# Editing a nanobody against a bacterial nucleotidyl transferase domain

A phenylalanine sits partway along one helix of the target, with other aromatic rings a turn away on either side and acidic residues nearby. The target is a bacterial polymerase nucleotidyl transferase domain-containing protein, and the binder is a nanobody. Every structure and binding outcome here is a computational prediction, with nothing measured in an assay.

Target sequence: MALSKDEVIRIANAFLETIRDKQNVRQAYLFGSFAKGTAKPYGDVDLAIVLASSDSSEESPFDESFRIFHEAQEYNSLLEVVCFRQEEFDQDGGAIVKKIKQEGIRLI

Starting nanobody: EVQLVESGGGLVQAGGSLRLSCVASGIDLGNKLMAWYRQPPGNERDWVATIGRRRTKYADSVKGRFTVSRDNAKNTLYLQMNSLEPEDTATYYCWDNLNRIWGQGTLVTVSS

The two are predicted to dock like this:
């Protein structure tokens, strides 16, 4: 069964509500095929999460990314999360950050 | 240019073992979140295992049989597969979470 964009946004927002206060989420974007309107059946829901700067977290960025990725999959297996710290997202974060800023749907 | 190239797939009898390799170029694997996925014939791509800085996680269907590891000196991700079952038949892909890059895949066929 194919998901509509509205359903995808609802899934992403519901997950973000479960982590928002605990993870100090500053921004979040839906990106990838659903954001572009080119989604295929069984496509993943690509979610970018921008977290507070590194000096406000005791956890390494890699361990943080590992934990949040799996929390999202446990919540809904279609969610594929990528995390950035604010400084990474604000600076030249490479092609993926540019694509998210150009094509993404801002959720937070 | 970032590339991930899987190898080590092949035909193996049930109960056998294989080790898959994923060699990265254009990036350092380092402490990055990397994963193995598999796609059984005619089905969707399923998550198999994730490796982060110091932690790993496995799908329930492979726990105790599969081990993910990496060798940063060789810039290579590994998947050791033991006690293989016919249901493990799939094309196996490595995946770089941050860059959203897939390898081309390596086919594993487990015969009964």
């Amino acid at each position: 069964m194919a998901l509509s964009k509205d359903e995808v946004i609802r899934i992403a927002n519901a997950f973000l509500e479960t982590i928002r206060d605990k993870q100090n989420v500053r921004q979040a974007y839906l990106f990838g095929s659903f954001a572009k309107g080119t989604a295929k059946p069984y496509g993943d829901v690509d979610l970018a999460i921008v977290l507070a700067s590194s000096d406000s977290s005791e956890e390494s960025p890699f361990d943080e990314s590992f934990r949040i990725f799996h929390e999202a999959q446990e919540y809904n297996s279609l969610l594929e999360v990528v995390c950035f710290r604010q400084e990474e997202f604000d600076q030249d974060g490479g092609a993926i950050v540019k694509k998210i800023k150009q094509e993404g749907i801002r959720l937070i | 240019e970032v590339q991930l190239v899987e190898s080590g797939g092949g035909l193996v009898q049930a109960g056998g073992s294989l080790r898959l390799s994923c060699v990265a170029s254009g990036i350092d694997l380092g402490n990055k979140l990397m994963a193995w996925y598999r796609q059984p014939p005619g089905n969707e791509r399923d998550w198999v295992a994730t490796i982060g800085r110091r932690r790993t996680k496995y799908a329930d269907s492979v726990k105790g049989r599969f081990t993910v590891s990496r060798d940063n000196a060789k810039n290579t991700l590994y998947l050791q597969m033991n006690s293989l079952e016919p249901e493990d038949t799939a094309t196996y892909y490595c995946w770089d979470n941050l860059n959203r890059i897939w390898g081309q895949g390596t086919l594993v066929t487990v015969s009964s």

Numbering runs sequentially along each chain, without an antibody numbering scheme. Each step edits the working design, the best so far, and is compared with it. Edits are always to the binder, mostly in its three variable loops, CDR1 to CDR3.

## 1. T50R and N97F

T50R puts a long, positive side chain in CDR2, and N97F puts a ring in CDR3. The starting design cannot be placed reliably on the target, so neither old residue has known partners. Modelled with the target, the variant is seemingly a weaker binder. Its position is also uncertain, leaving no contacts to explain why.

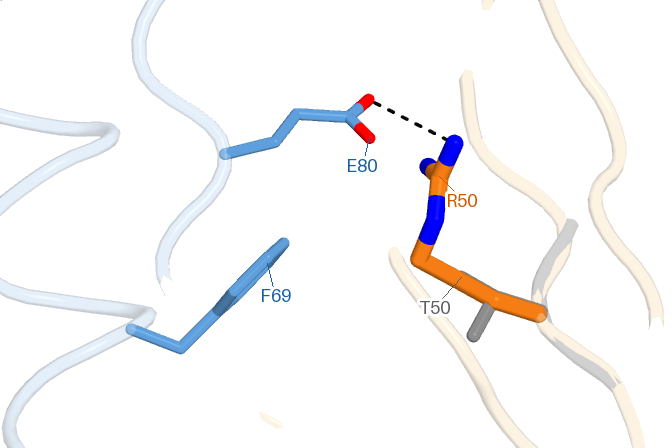
T50R near target F69 and E80, with the old binder overlaid on the new pose, the old side chain gray, the new one orange and target residues blue. Only one of the repeated predictions is pictured each time, with dashes for its possible hydrogen bonds; the description keeps to bonds found in a majority of the models.

## 2. N31G and R100D

N31G removes a CDR1 side chain, and R100D reverses a charge in CDR3, both at positions without established contacts. The prediction is a poorer binder than the working design. No dependable pose emerges, and either edit could be responsible.

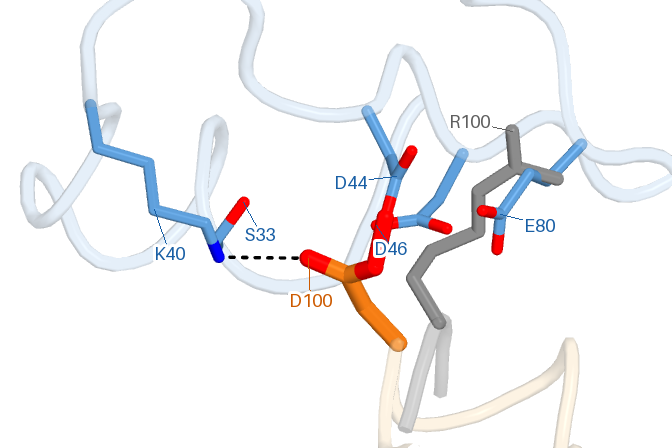
R100D near target K40, D44, D46 and E80, with the old binder overlaid on the new pose.

## 3. T50Q

T50Q alone swaps the short, branched CDR2 threonine, its partners still unknown, for a longer amide. With it in place, the target is predicted to be engaged less well. The pose stays unresolved, though this result and step 1 both fit a preference for a compact residue here.

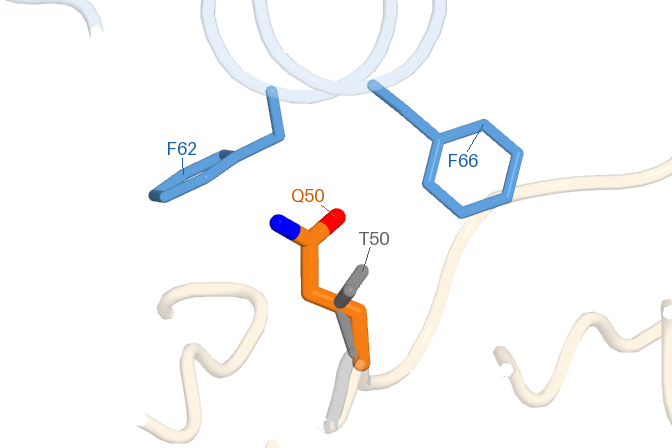
T50Q near target F62 and F66, with the old binder overlaid on the new pose.

## 4. K57Q

K57Q removes the charge from a CDR2 residue with no assigned contacts. The modelled variant seems no different as a binder, and the working design stays. With neither version docked convincingly, this says little about what the lysine could do in a formed interface.

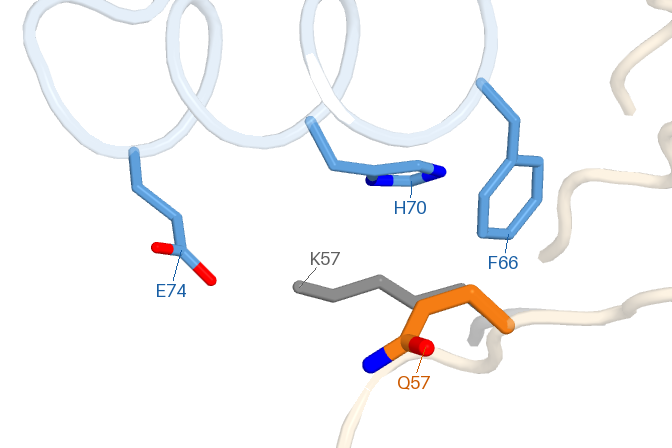
K57Q with target F66, H70 and E74.

## 5. L33E and L98N

L33E in CDR1 and L98N in CDR3 replace two leucines, neither with known partners, by polar residues. The computed result is a poorer binder. Losing hydrophobic surface may be the cost, but there is no trustworthy pose to confirm it.

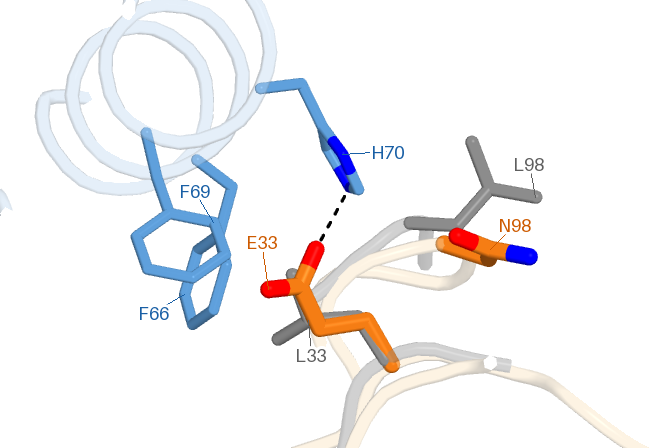
L33E and L98N near target F66, F69 and H70, with the old binder overlaid on the new pose.

## 6. W95V

W95V shrinks a tryptophan at the base of CDR3, whose contacts are undetermined. With valine there, predicted engagement is worse. The binder remains unplaced, so the large ring might matter either for touching the target or for supporting the loop.

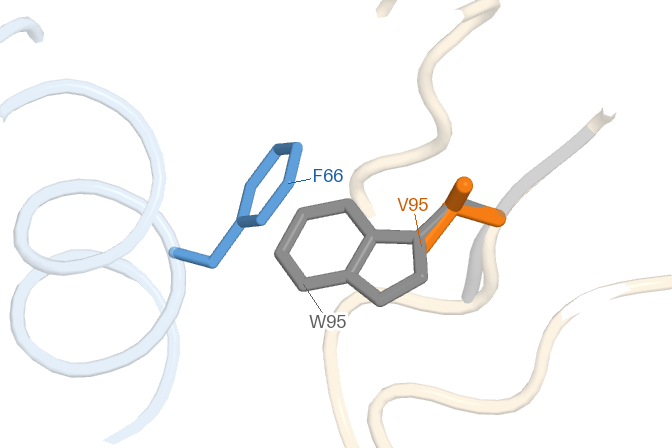
W95V near target F66, with the old binder overlaid on the new pose.

## 7. T56D

T56D adds a negative charge in CDR2, again where no partner is established. In the model, this variant appears to bind more weakly. Its placement is too uncertain to supply a reason, and the starting sequence remains the working design.

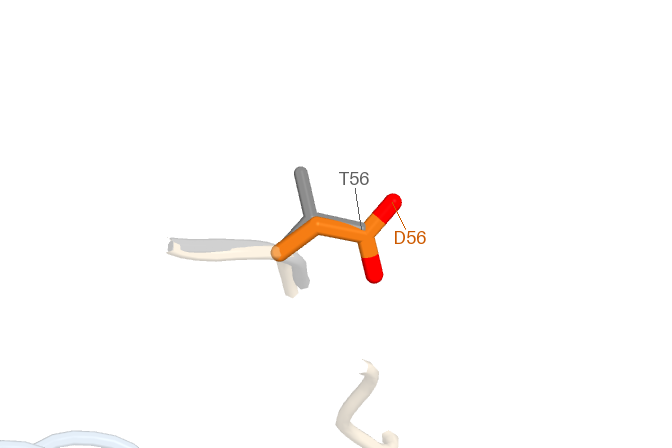
T56D, with the old binder overlaid on the new pose and no target residue close enough to draw.

## 8. R55L and R100Y

R55L in CDR2 and R100Y in CDR3 exchange two arginines of unknown role for an aliphatic and an aromatic side chain. The prediction is a far better binder, and both edits enter the working design.

A credible pose now appears. Binder L55 rests against F66, the phenylalanine in the middle of the target helix. Binder Y100 lies among target F31, D46, V82 and I96, hydrogen-bonding to D46 and to the backbone of E80. Both edits plausibly help by covering hydrophobic surface without burying a charge, although their shares cannot be separated.

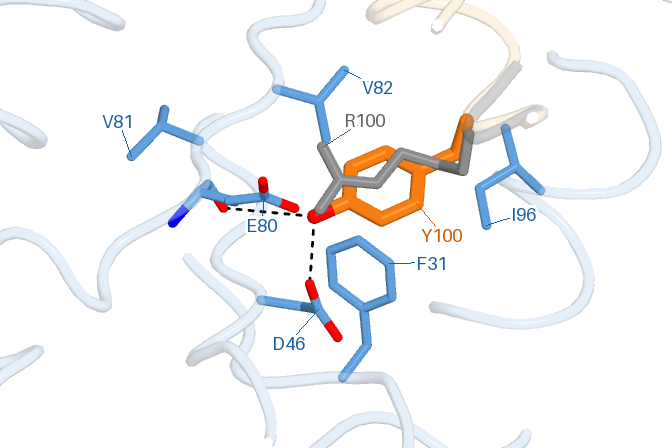
R100Y with target F31, D46, E80, V81, V82 and I96.

## 9. L55M and L98I

L55M lengthens the CDR2 residue lying on target F66. L98I moves the branch point of a CDR3 leucine that touches target F84. With both in place, the target is predicted to be held less well.

M55 keeps F66 and also reaches target D63, but I98 leaves F84 and only grazes V82, C83 and I96. Binder W47 also loses contact with target Q73. Looser packing is a reasonable explanation, though neither edit is tested alone.

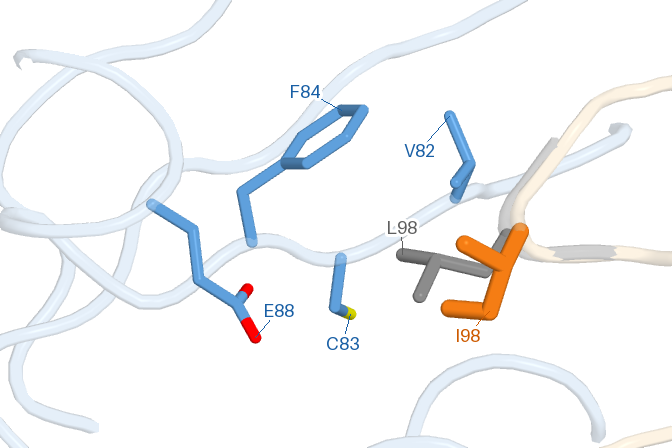
L98I with target V82, C83, F84 and E88.

## 10. K57R

In the working design, binder K57 runs along target F66 and H70 and forms a salt bridge with E74. K57R keeps the charge but broadens the tip. The modelled variant is seemingly a far weaker binder, and its pose is no longer reliable.

Arginine's flat guanidinium group may not fit where lysine does. The indifference to glutamine in step 4 came before there was a defined interface to disturb.

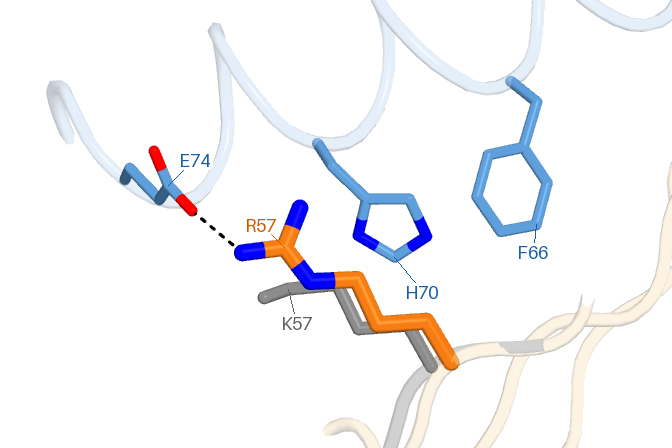
K57R with target F66, H70 and E74.

## 11. N31H

Binder N31 in CDR1 touches target F62, and N31H gives it an imidazole ring. The prediction is a much poorer binder. Yet H31 still meets F62, and binder Y100 even gains a hydrogen bond to target E80. The contacts do not account for the drop.

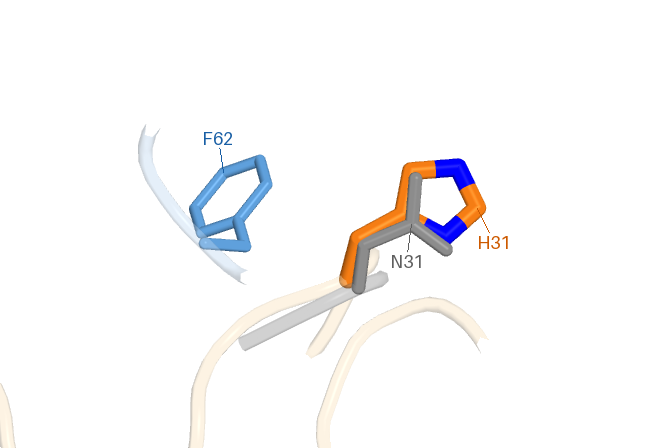
N31H beside target F62.

## 12. L55V and N97S

L55V shortens the residue covering target F66. N97S shortens a CDR3 asparagine that hydrogen-bonds to the backbone of target V81 and leans on V82. With these edits, computed engagement is far worse, and the binder loses its defined position. Either smaller side chain might fall short of its partner, weakening the hold on the helix or on the strand.

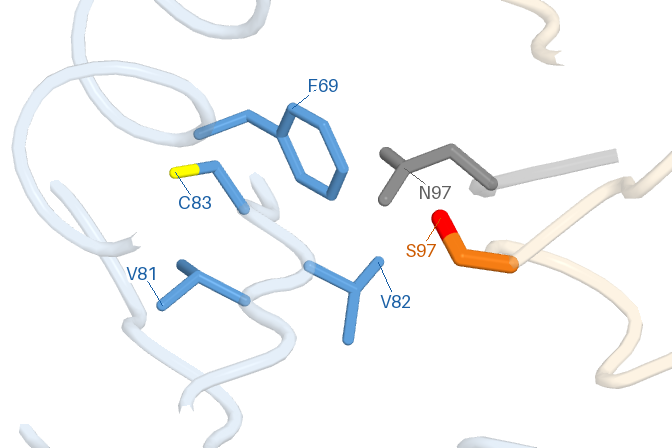
N97S near target F69, V81, V82 and C83, with the variant overlaid on the earlier pose.

## 13. N97Y and Y100I

N97Y enlarges that same asparagine beside target V81 and V82. Y100I removes the ring and hydroxyl that meet target F31, D46, E80, V82 and I96. As modelled, the variant looks like a far weaker binder, with no settled pose. Tyrosine may crowd the strand, or isoleucine may cover too little of the patch.

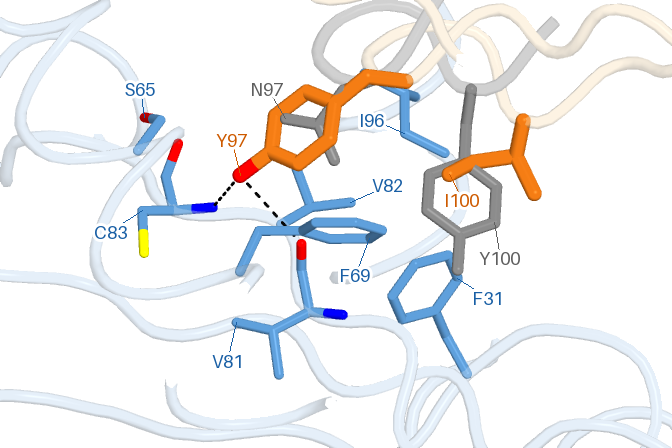
N97Y and Y100I with target F31, F69, V81, V82 and I96.

## 14. N31E and Y100W

N31E puts an acid at the CDR1 position touching target F62. Y100W replaces the tyrosine, hydrogen-bonded to target D46 and E80, with a larger ring system. The prediction is a better binder, and both edits are carried forward.

E31 still touches F62, while binder R53 loses its contact there. W100 lies against target F31, D46, E80, V82 and I96 without the tyrosine's hydrogen bonds. Those bonds therefore seem dispensable, and broad aromatic coverage may matter more, though E31 could also account for the gain.

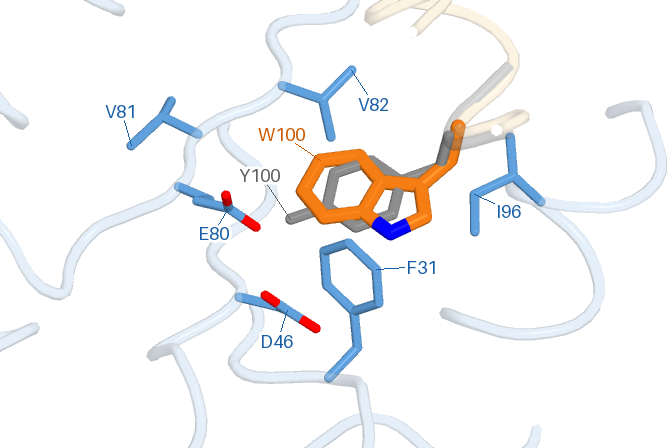
Y100W with target F31, D46, E80, V81, V82 and I96.

## 15. G52M and W95Y

G52M adds a side chain where CDR2 just brushes target F66. W95Y reduces the CDR3 ring resting on target F69. With both present, the target is predicted to be engaged far less well, and the pose becomes uncertain. Methionine may lack room so close to the helix, or tyrosine may cover F69 poorly. The latter would fit the decline with valine in step 6.

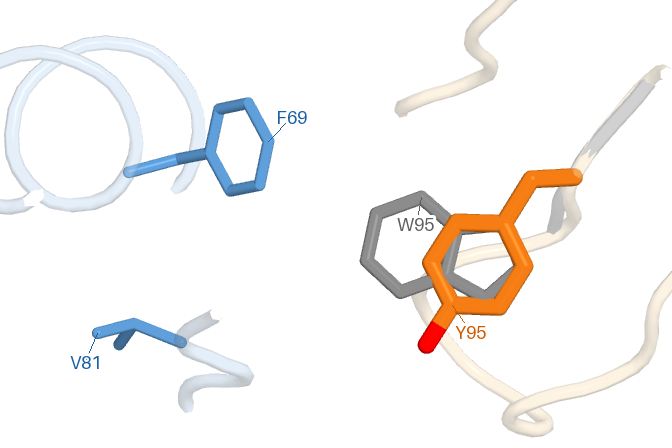
W95Y near target F69 and V81, with the variant overlaid on the earlier pose.

## 16. E31K and L55G

E31K reverses the charge next to target F62, and L55G deletes the side chain on target F66. The modelled variant is seemingly a much weaker binder and cannot be placed with confidence. Uncovering F66 and loosening CDR2 is a plausible cause, but the new charge may contribute.

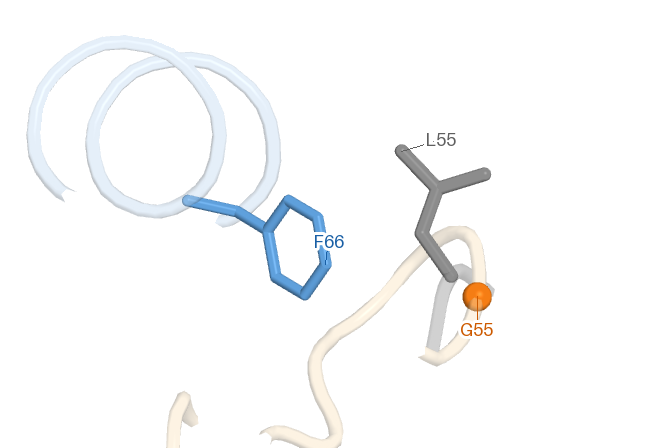
L55G near target F66, with the variant overlaid on the earlier pose.

## 17. R53H

Binder R53 in CDR2 touches target S60 and D63, and R53H replaces it with a shorter, largely neutral ring. The computed result is a better binder, which becomes the working design.

H53 keeps the S60 contact, and the binder's backbone at both H53 and R54 now hydrogen-bonds to target D63. Binder L55 reaches D63 too. The compact side chain probably lets the loop settle closer to the start of the helix.

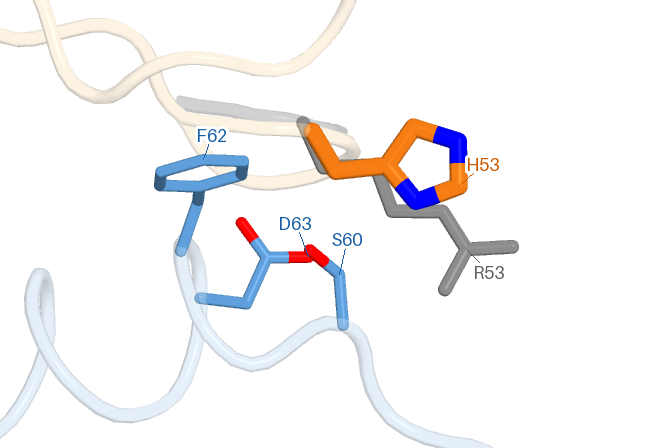
R53H with target S60, F62 and D63.

## 18. L33G and H53N

L33G strips away a CDR1 side chain lying against target S65 and F66. H53N puts a small amide in place of the ring beside target S60 and D63. With these edits, predicted engagement is far worse, and no reliable pose remains. A gap beside F66 could explain this, but so could losing the histidine.

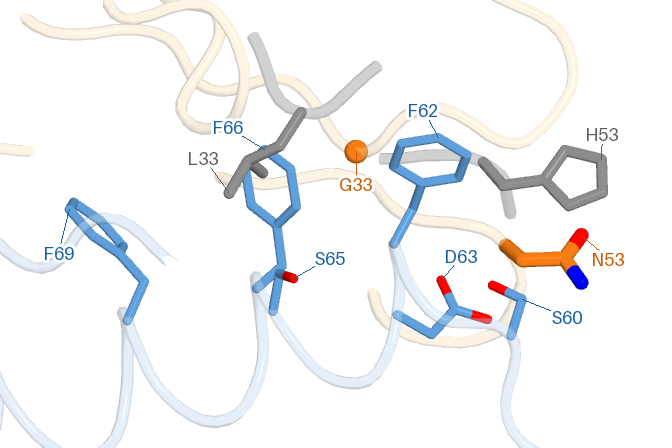
H53N and L33G with target S60, F62, D63, S65, F66 and F69.

## 19. R54Y

Binder R54 in CDR2 hydrogen-bonds to target D63 through its backbone, and R54Y makes its side chain aromatic. In the model, the variant appears to be a far weaker binder, without a dependable pose.

Tyrosine could in principle make the same backbone bond, so that contact does not explain the loss. Arginine's charge may suit this acidic stretch of the target, which includes E58, E59 and D63.

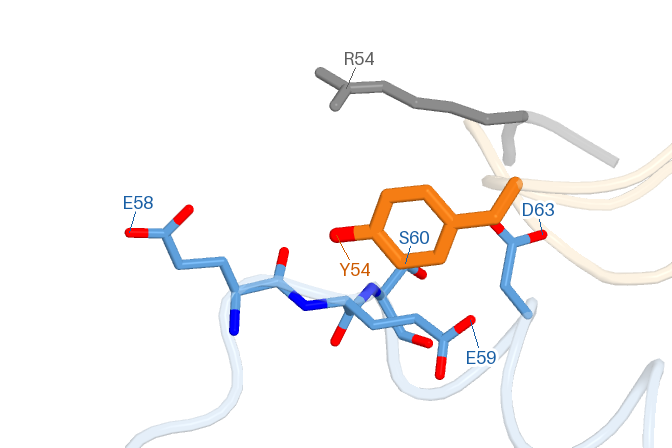
R54Y near target E58, E59, S60 and D63, with the variant overlaid on the earlier pose.

## What this target wants from a binder

The best design overall comes from step 17 and differs from the start by N31E, R53H, R55L and R100W. It is predicted to bind far better than the starting nanobody, although confidence in its interface is only moderate.

Final nanobody: EVQLVESGGGLVQAGGSLRLSCVASGIDLGEKLMAWYRQPPGNERDWVATIGHRLTKYADSVKGRFTVSRDNAKNTLYLQMNSLEPEDTATYYCWDNLNWIWGQGTLVTVSS

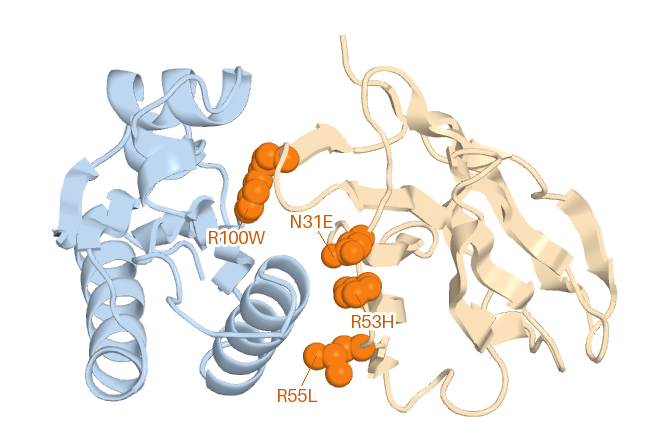
The final complex, with the target pale blue, the binder pale orange and the side chains that differ from the start as orange spheres.

The predictions favor covering the target's aromatic helix with closely fitting side chains. Binder L33 and L55 supply hydrophobic bulk at F66, T50 touches F66 and hydrogen-bonds to H70, and W95 covers F69. Binder E31 and K32 meet F62. At the ends of this patch, the models prefer histidine at binder position 53, arginine at 54 and lysine at 57, with the loop backbone bonding to target D63 and the lysine pairing with E74.

On the neighboring strands and loop, the predictions favor a large aromatic at binder position 100, lying across target F31, D46, E80, V82 and I96. Binder N97 provides an amide for the V81 backbone, and L98 reaches F84. The framework adds contacts never tested by an edit: binder Y37 with target E80, E44 with Y42, and W47 with H70.

The clearest things to avoid, each predicted to be very costly alone, are histidine at binder position 31, tyrosine at 54 and arginine at 57. Shrinking L33, L55, W95 or the ring at 100, resizing N97 and adding bulk at G52 also look unfavorable, although that evidence comes mostly from paired edits.